Substitutions in an antibody Fv directed at a HigA family antidote protein

The target is an addiction module antidote protein of the HigA family from Pseudomonadota, possibly a single domain of it.

Target sequence: MVKTHGNEFRPDYAVAPGEVLGEELEVRGMTQQELAKRTGLSPNYIVSVVQAKSSITPETALKFERTLGMPADYWLNLESEYQQALPWDYE

The site combines a loop near the N terminus, including F9, P11 and D12, with helical surfaces where acidic residues such as E23 and E81 lie among hydrophobic ones such as V20, Y74 and W88.

The starting Fv is: VH: EVQLVESGGDLVKPGGSLKLSCAASRFLVRYFWISWVRQTPDKRLEWVATINRGFRNTYYPDSVKGRFTISRDNAKNTLYLQMSSLRSEDTAMYYCARFLQGGLGYWGQGTSVTVSS VL: DVVMTQTPLSLPVSLGDQASISCRSSQSLLDDDGKDKLHWYLQKPGQSPKVLMYKASNRASGVSDRFSGSGSGTDFTLKISRVEAEDLGVYFCSQYVQTPITFGAGTKLELK

The predicted pose of the binder on its target:
């Protein structure tokens, strides 16, 4: 198999919920510390979610919905899709 | 659940232009790889465009490169396929489809494009 | 481009039969991660295609265990252990090991 140089087609990349969260914060100009304050979640937990080291629980998804306006089911479905992809060694 | 709804298909003359839309529900188009795939009258499936997540990289087969442009509007959560210099060979049902695990895991219901004199 | 060849193009069956559909690629679909980048789709009459199998042998969510996929490299097979009415339609294989993404011509599973 050969990948094209410089414009790599990689649609099997598994999208971690933390990547989406980090990018959404950047678009909104919100820091992780500000998100922690507004959600009541610990700053360490927010960092771990952004780094894909902790999964998003239903409680966290509801807090993200209230703070960011993105439905809780969006976060939970994204987490589910990501966890299903992990056995496939996505890089 | 996740939904994709295509619209904008029409009858156009050769050389014409048409813009298709794909409205997404229950996911944000900014964060996913999404493609247009067409099904020609002989029922063959042909990939026509892909846009990657988070970035503006786009991919096309040679058959449509330079004539078709995939784009998205993140505020409207909608993808587009701008088609120009249309040919009879472009007659097809056009589907919008989102990647899941490297395959096209979610498909819309399609919008019909006919290019005829 | 990677050419995908399906056989047979038409497969008449009776309900309850076992069915087997072949897909061959002009190049190996085995990627550097050790996975075969082949997917199966089913298009039922009047519907859009729907993913059936990922990466040769992995059933998509909600797909009956009557479906199984096998093969590696260039030769792949989809089997249905007991055909039911909801299985009727056109089956496509597809590769994404390289662009352009390409599809087989389809195998129509239909009643005798």
């Amino acid at each position: 198999m050969v990948k094209t140089h410089g414009n790599e087609f990689r649609p099997d990349y598994a999208v971690a919920p933390g990547e989406v969260l980090g990018e959404e914060l950047e678009v909104r100009g919100m820091t992780q510390q500000e998100l922690a304050k507004r959600t009541g979640l610990s700053p360490n937990y927010i960092v771990s979610v952004v780094q894909a080291k902790s999964s998003i629980t239903p409680e966290t998804a509801l807090k993200f919905e209230r703070t960011l306006g993105m439905p809780a089911d969006y976060w939970l479905n994204l987490e589910s899709e990501y966890q299903q992809a992990l056995p496939w060694d996505y890089e | 659940e996740v939904q994709l709804v295509e619209s904008g298909g029409d009858l156009v003359k050769p050389g014409g232009s048409l813009k298709l839309s794909c409205a997404a529900s229950r996911f944000l188009v900014r964060y996913f790889w999404i493609s247009w795939v067409r099904q020609t009258p002989d029922k063959r499936l042909e990939w026509v465009a892909t846009i990657n997540r988070g970035f503006r990289n786009t991919y096309y087969p040679d058959s449509v490169k330079g004539r078709f442009t995939i784009s998205r509007d993140n505020a409207k959560n909608t993808l587009y396929l701008q088609m120009s210099s249309l040919r009879s060979e472009d007659t097809a049902m056009y589907y919008c489809a989102r990647f899941l695990q490297g395959g096209l895991g979610y498909w819309g219901q399609g919008t019909s494009v006919t290019v005829s004199s | 481009d990677v050419v995908m060849t399906q056989t047979p193009l038409s497969l008449p069956v009776s309900l309850g039969d076992q069915a087997s559909i072949s897909c061959r690629s002009s190049q190996s679909l085995l990627d550097d991660d050790g996975k075969d980048k082949l997917h199966w789709y089913l298009q039922k009459p009047g519907q859009s295609p729907k993913v059936l199998m990922y990466k040769a042998s992995n059933r998509a969510s909600g797909v009956s265990d009557r479906f199984s996929g096998s093969g590696s490299g260039t030769d792949f097979t989809l089997k249905i252990s007991r055909v039911e009415a909801e299985d009727l339609g056109v089956y496509f294989c597809s590769q994404y090991v390289q662009t352009p993404i390409t599809f087989g011509a389809g195998t129509k599973l239909e009643l005798k």

Binder residues carry the prefix HC (heavy chain) or LC (light chain), and unprefixed residues belong to the target. Numbering is sequential along each chain. All structures and outcomes described here are computational predictions, not measurements.

1. The first step combines HC Q101R in CDR-H3 with LC Y96S in CDR-L3. The glutamine only grazes D12, Q84, A85 and W88, while the tyrosine rests against D12. Predicted binding stays where it was, and the starting design remains the current lead. The arginine settles on A85, the serine brushes F9 and LC K55 gains a salt bridge to D12, but HC F27 leaves Y74, so gains and losses may cancel.

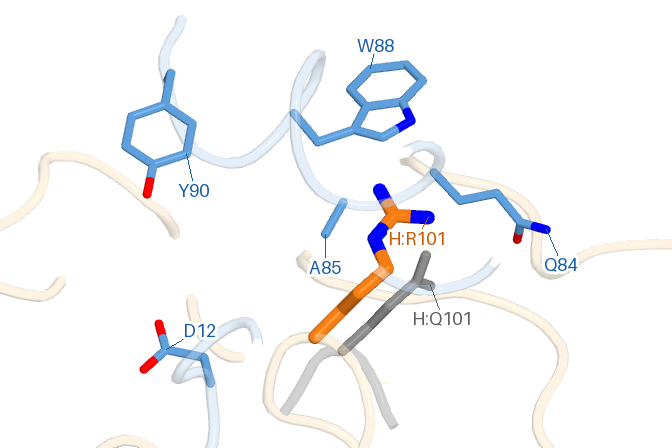
HC Q101R, with the old side chain in gray, the new in orange, and target residues D12, Q84, A85, W88 and Y90 in blue. The close-ups each come from a single predicted structure, whose polar contacts are dashed; the text counts only contacts that most of the models share.

2. LC D31E lengthens a CDR-L1 aspartate that lies close to the like charge of D12. With it installed, the Fv is expected to be an equivalent binder, and it is not kept. The glutamate no longer crowds D12 but finds no lasting partner, suggesting that the repulsion costs little.

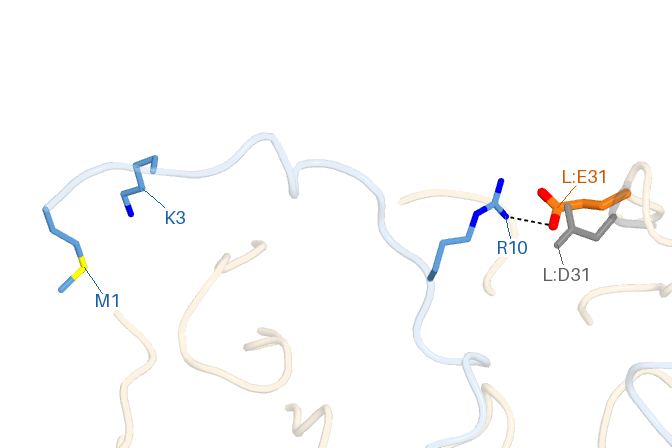
LC D31E with target residues M1, K3 and R10.

3. HC T50M/G102H replaces a CDR-H2 threonine lying against F9 and a CDR-H3 glycine in faint contact with P11 and D12. The predicted effect is neutral, so the lead stands. Methionine also meets F9, while histidine makes no stable contact. The pose shifts and exchanges contacts elsewhere, apparently without net benefit.

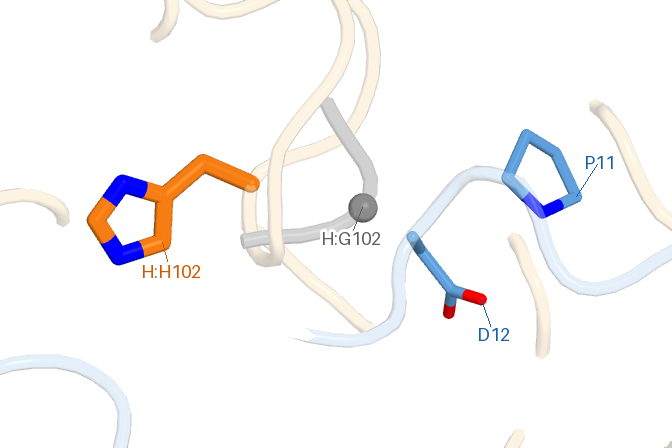
HC G102H with target residues P11 and D12.

4. LC N58R/Y96S changes a CDR-L2 asparagine resting on W88 and, again, the tyrosine beside D12. The modelled Fv holds the target more firmly and becomes the current lead. The arginine retains W88 and adds a hydrogen bond to the Q84 backbone, while the serine skims F9. Elsewhere, LC K55 pairs with D12, HC N57 and HC Y59 hydrogen-bond to N7, and HC F27 leaves Y74. The neutral first step hints that the arginine matters, but neither substitution is tested alone.

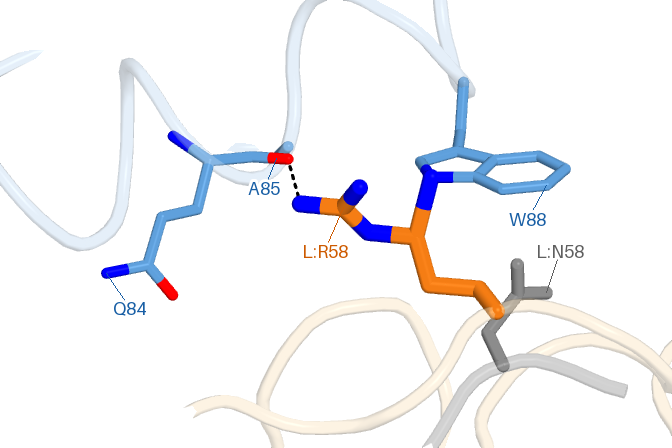
LC N58R with target residues Q84, A85 and W88.

5. HC G54K adds a side chain at a CDR-H2 position with no persistent target contact. Predicted binding gets better, and the substitution is carried forward. The lysine lies along E23 and forms salt bridges with E19 and E23, while HC R53 gives up its own bridge to E23. A long cationic side chain probably suits these glutamates, which sit one helical turn apart.

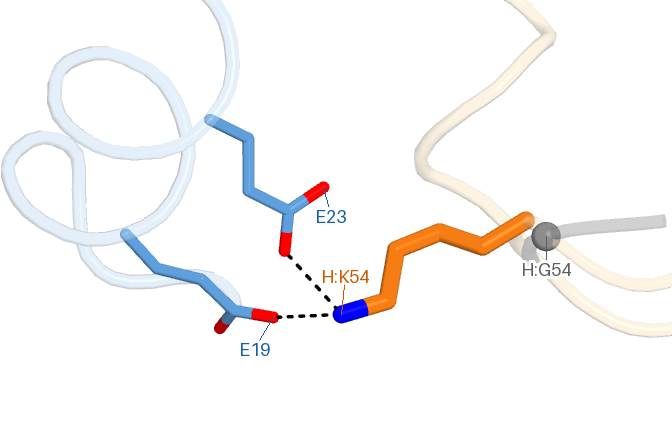
HC G54K with target residues E19 and E23.

6. HC F99Y adds a hydroxyl to the CDR-H3 ring that sits against P11. The result is computed to be an equivalent binder and is not retained. The tyrosine contacts both F9 and P11 and makes a backbone hydrogen bond to Y13. The contacts do not explain why these additions bring no gain.

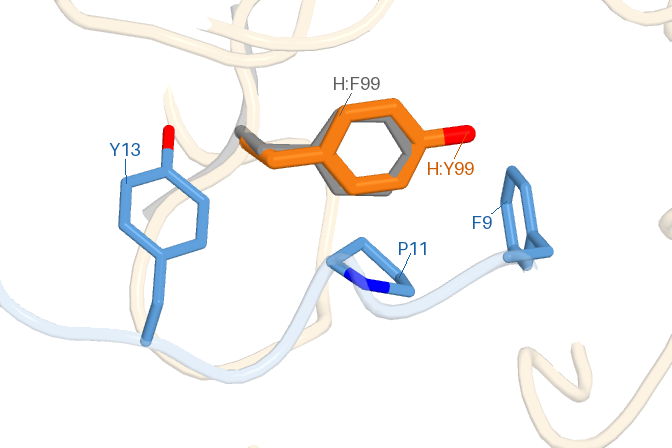
HC F99Y with target residues F9, P11 and Y13.

7. HC W33D replaces a CDR-H1 tryptophan that covers F9, R10, P11 and Y13 and makes a backbone hydrogen bond to Y13. The predicted outlook for binding is negative, and the tryptophan stays. Aspartate hardly reaches F9, R10 and P11, and a small charged group presumably cannot replace the broad indole surface against this loop.

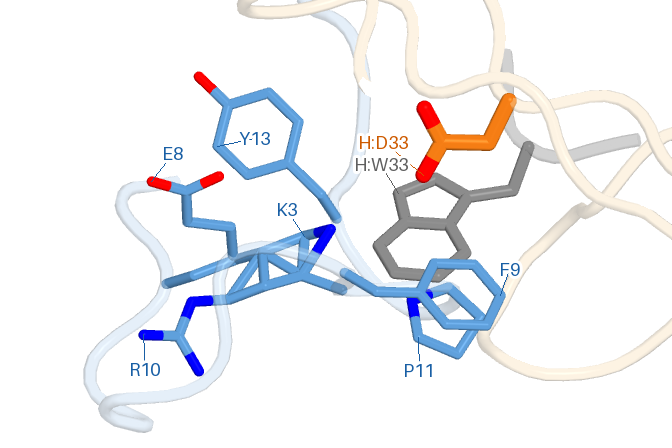
HC W33D with target residues including F9, R10, P11 and Y13.

8. HC Q101T shortens a CDR-H3 glutamine that, in the current lead, rests on A85. The Fv is predicted to hold the target less firmly, so glutamine is kept. Threonine makes only glancing contact with P11, D12 and A85. Since the arginine of step 1 also reaches A85, length may be what this position needs.

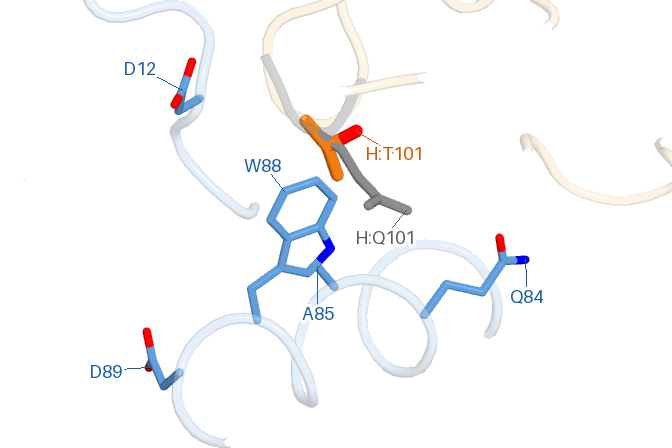
HC Q101T with target residues D12, Q84, A85, W88 and D89.

9. HC R98K in CDR-H3 accompanies LC T99S in CDR-L3. The arginine forms a salt bridge with E81, and the threonine lies against F9. Computed binding gets worse, and the lead is unchanged. Both replacements preserve those contacts, but HC Y106 loses its hydrogen bond to E81. A disturbed network around E81 is a plausible cause, although the substitutions cannot be judged separately.

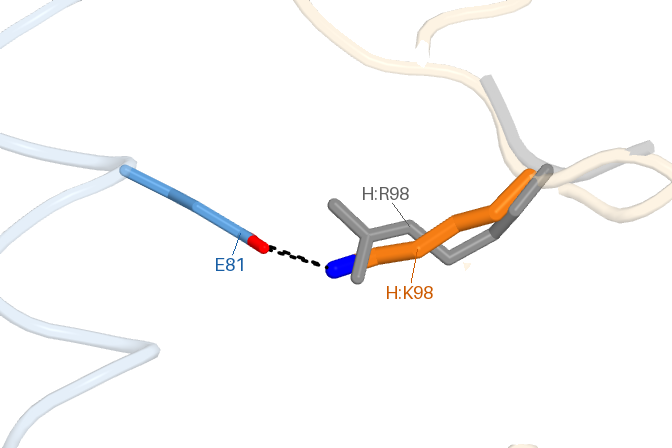
HC R98K with target residue E81.

10. HC Y59I replaces a CDR-H2 tyrosine that lies over E8 and F9 and hydrogen-bonds to the N7 and E8 backbone. With isoleucine installed, the Fv is predicted to be an equivalent binder, and the lead stands. Only the F9 contact survives, but HC F99 and LC S96 also close on F9, perhaps offsetting the lost hydrogen bonds.

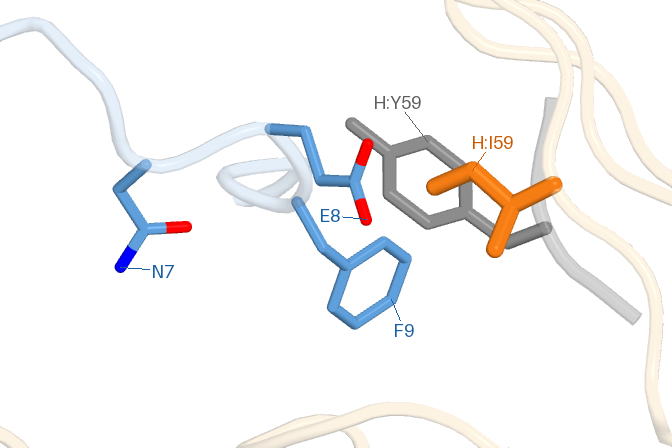
HC Y59I with target residues N7, E8 and F9.

11. LC S96L enlarges the CDR-L3 serine from step 4, which lightly touches F9 and P11. The expected effect on binding is neutral, and serine remains. Leucine establishes no regular contact, suggesting that this position contributes little directly in the current lead.

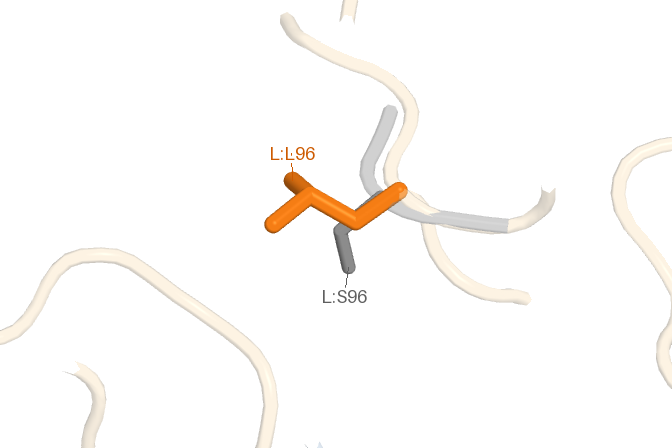
LC S96L, with no target residue close enough to be drawn.

12. HC R26T/G102D alters CDR-H1 and CDR-H3. The arginine has a salt bridge to D73 and a backbone hydrogen bond to N77, and the glycine a backbone hydrogen bond to D12. The modelled Fv holds the target less firmly, and the pair is dropped. Threonine merely grazes Y74 and N77, aspartate grazes P11 and Y13, and LC K37 loses its bridge to D12. Either removing a positive charge or adding a negative one could be unfavorable at this acidic site.

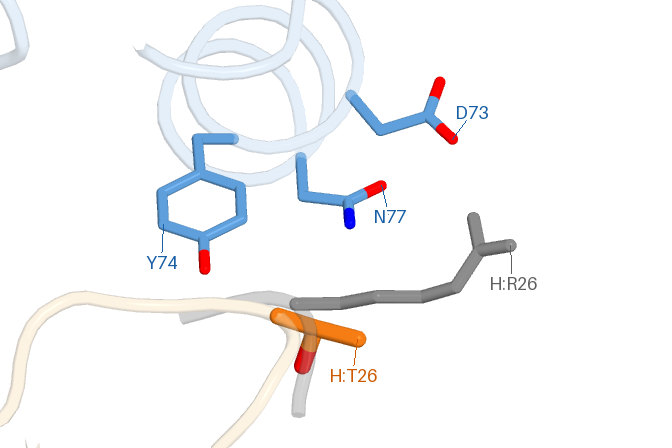
HC R26T with target residues D73, Y74 and N77.

13. HC R53E in CDR-H2 is combined with LC D31Q in CDR-L1. The arginine rests on Y13 and pairs with E19, while the aspartate now pairs with K3. Predicted binding stays where it was, as does the lead. Neither new residue engages the target consistently, but HC F55 moves onto R10 and Y13, which may compensate for the lost salt bridges.

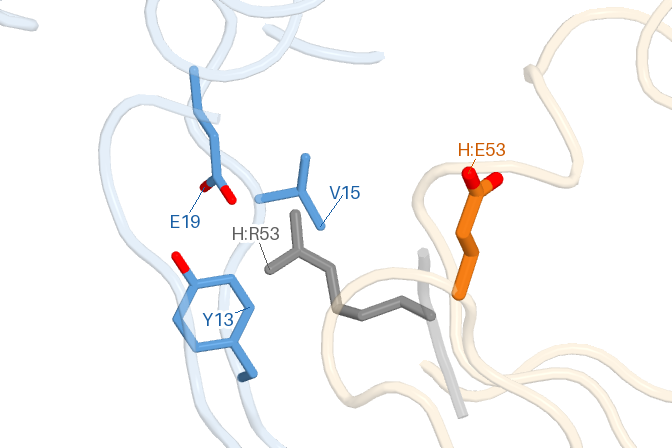
HC R53E with target residues Y13, V15 and E19.

14. HC L28W enlarges a CDR-H1 leucine that lies against Y74. With tryptophan installed, the Fv is predicted to be a superior binder and becomes the current lead. The indole spans V20, M70, Y74 and W75, and HC R26 gains a backbone hydrogen bond to Y74, although HC Y31 loses its hydrogen bond to E24. Fuller coverage of this hydrophobic patch probably accounts for the gain.

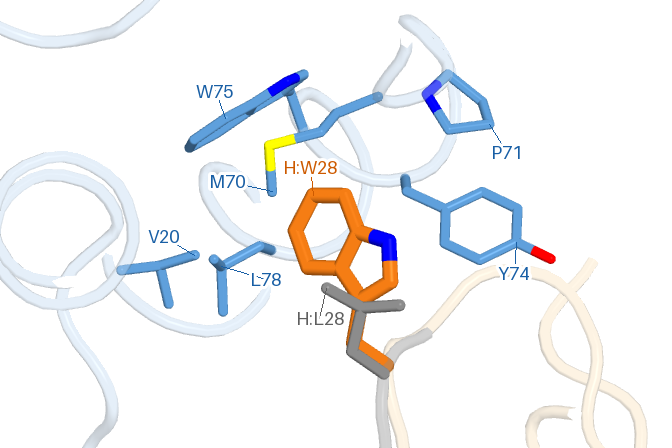
HC L28W with target residues V20, M70, P71, Y74, W75 and L78.

15. HC W28V puts a small branched residue in place of the tryptophan touching V20, M70, Y74 and W75. The computed outlook for binding is negative, and tryptophan is retained. Valine, like the original leucine, reaches only Y74, which suggests that hydrophobic character without sufficient size is not enough here.

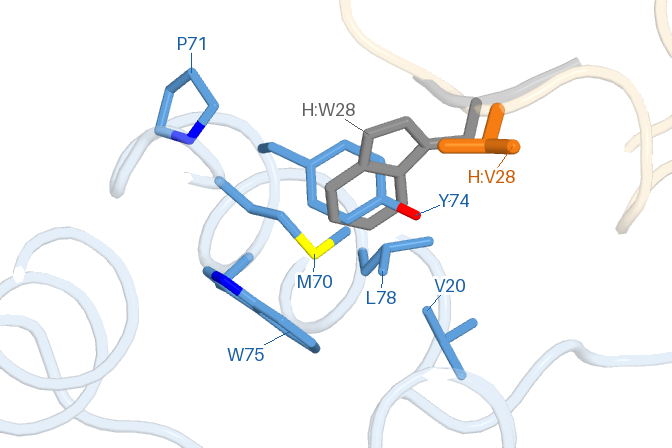
HC W28V with target residues V20, M70, P71, Y74, W75 and L78.

The best design is that of step 14, carrying HC L28W/G54K and LC N58R/Y96S. It is predicted to bind far better than the starting Fv, and its interface is modelled with confidence.

Final sequences: VH: EVQLVESGGDLVKPGGSLKLSCAASRFWVRYFWISWVRQTPDKRLEWVATINRKFRNTYYPDSVKGRFTISRDNAKNTLYLQMSSLRSEDTAMYYCARFLQGGLGYWGQGTSVTVSS VL: DVVMTQTPLSLPVSLGDQASISCRSSQSLLDDDGKDKLHWYLQKPGQSPKVLMYKASRRASGVSDRFSGSGSGTDFTLKISRVEAEDLGVYFCSQSVQTPITFGAGTKLELK

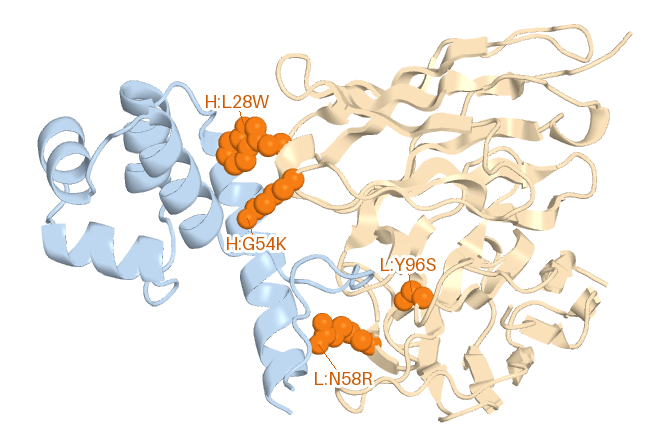
The final complex, with the target in pale blue, the binder in pale orange and side chains that differ from the start as orange spheres.

The predictions favor a binder with large aromatic side chains at HC 28, over V20, M70, Y74 and W75, and at HC 33, against the loop from F9 to P11. They also favor a long cation at HC 54, facing E19 and E23, and enough length at HC 101 to reach A85. Arginines at LC 58 beside W88, HC 26 beside D73 and HC 98 beside E81 appear useful too, though that evidence comes only from paired substitutions.

The changes to avoid, by these predictions, are shrinking either tryptophan, shortening HC 101, and the combinations HC R26T/G102D and HC R98K with LC T99S. Other positions, including HC 59, HC 99, LC 31 and LC 96, tolerate the single substitutions tried without gaining from them, so an added contact does not by itself imply stronger predicted binding.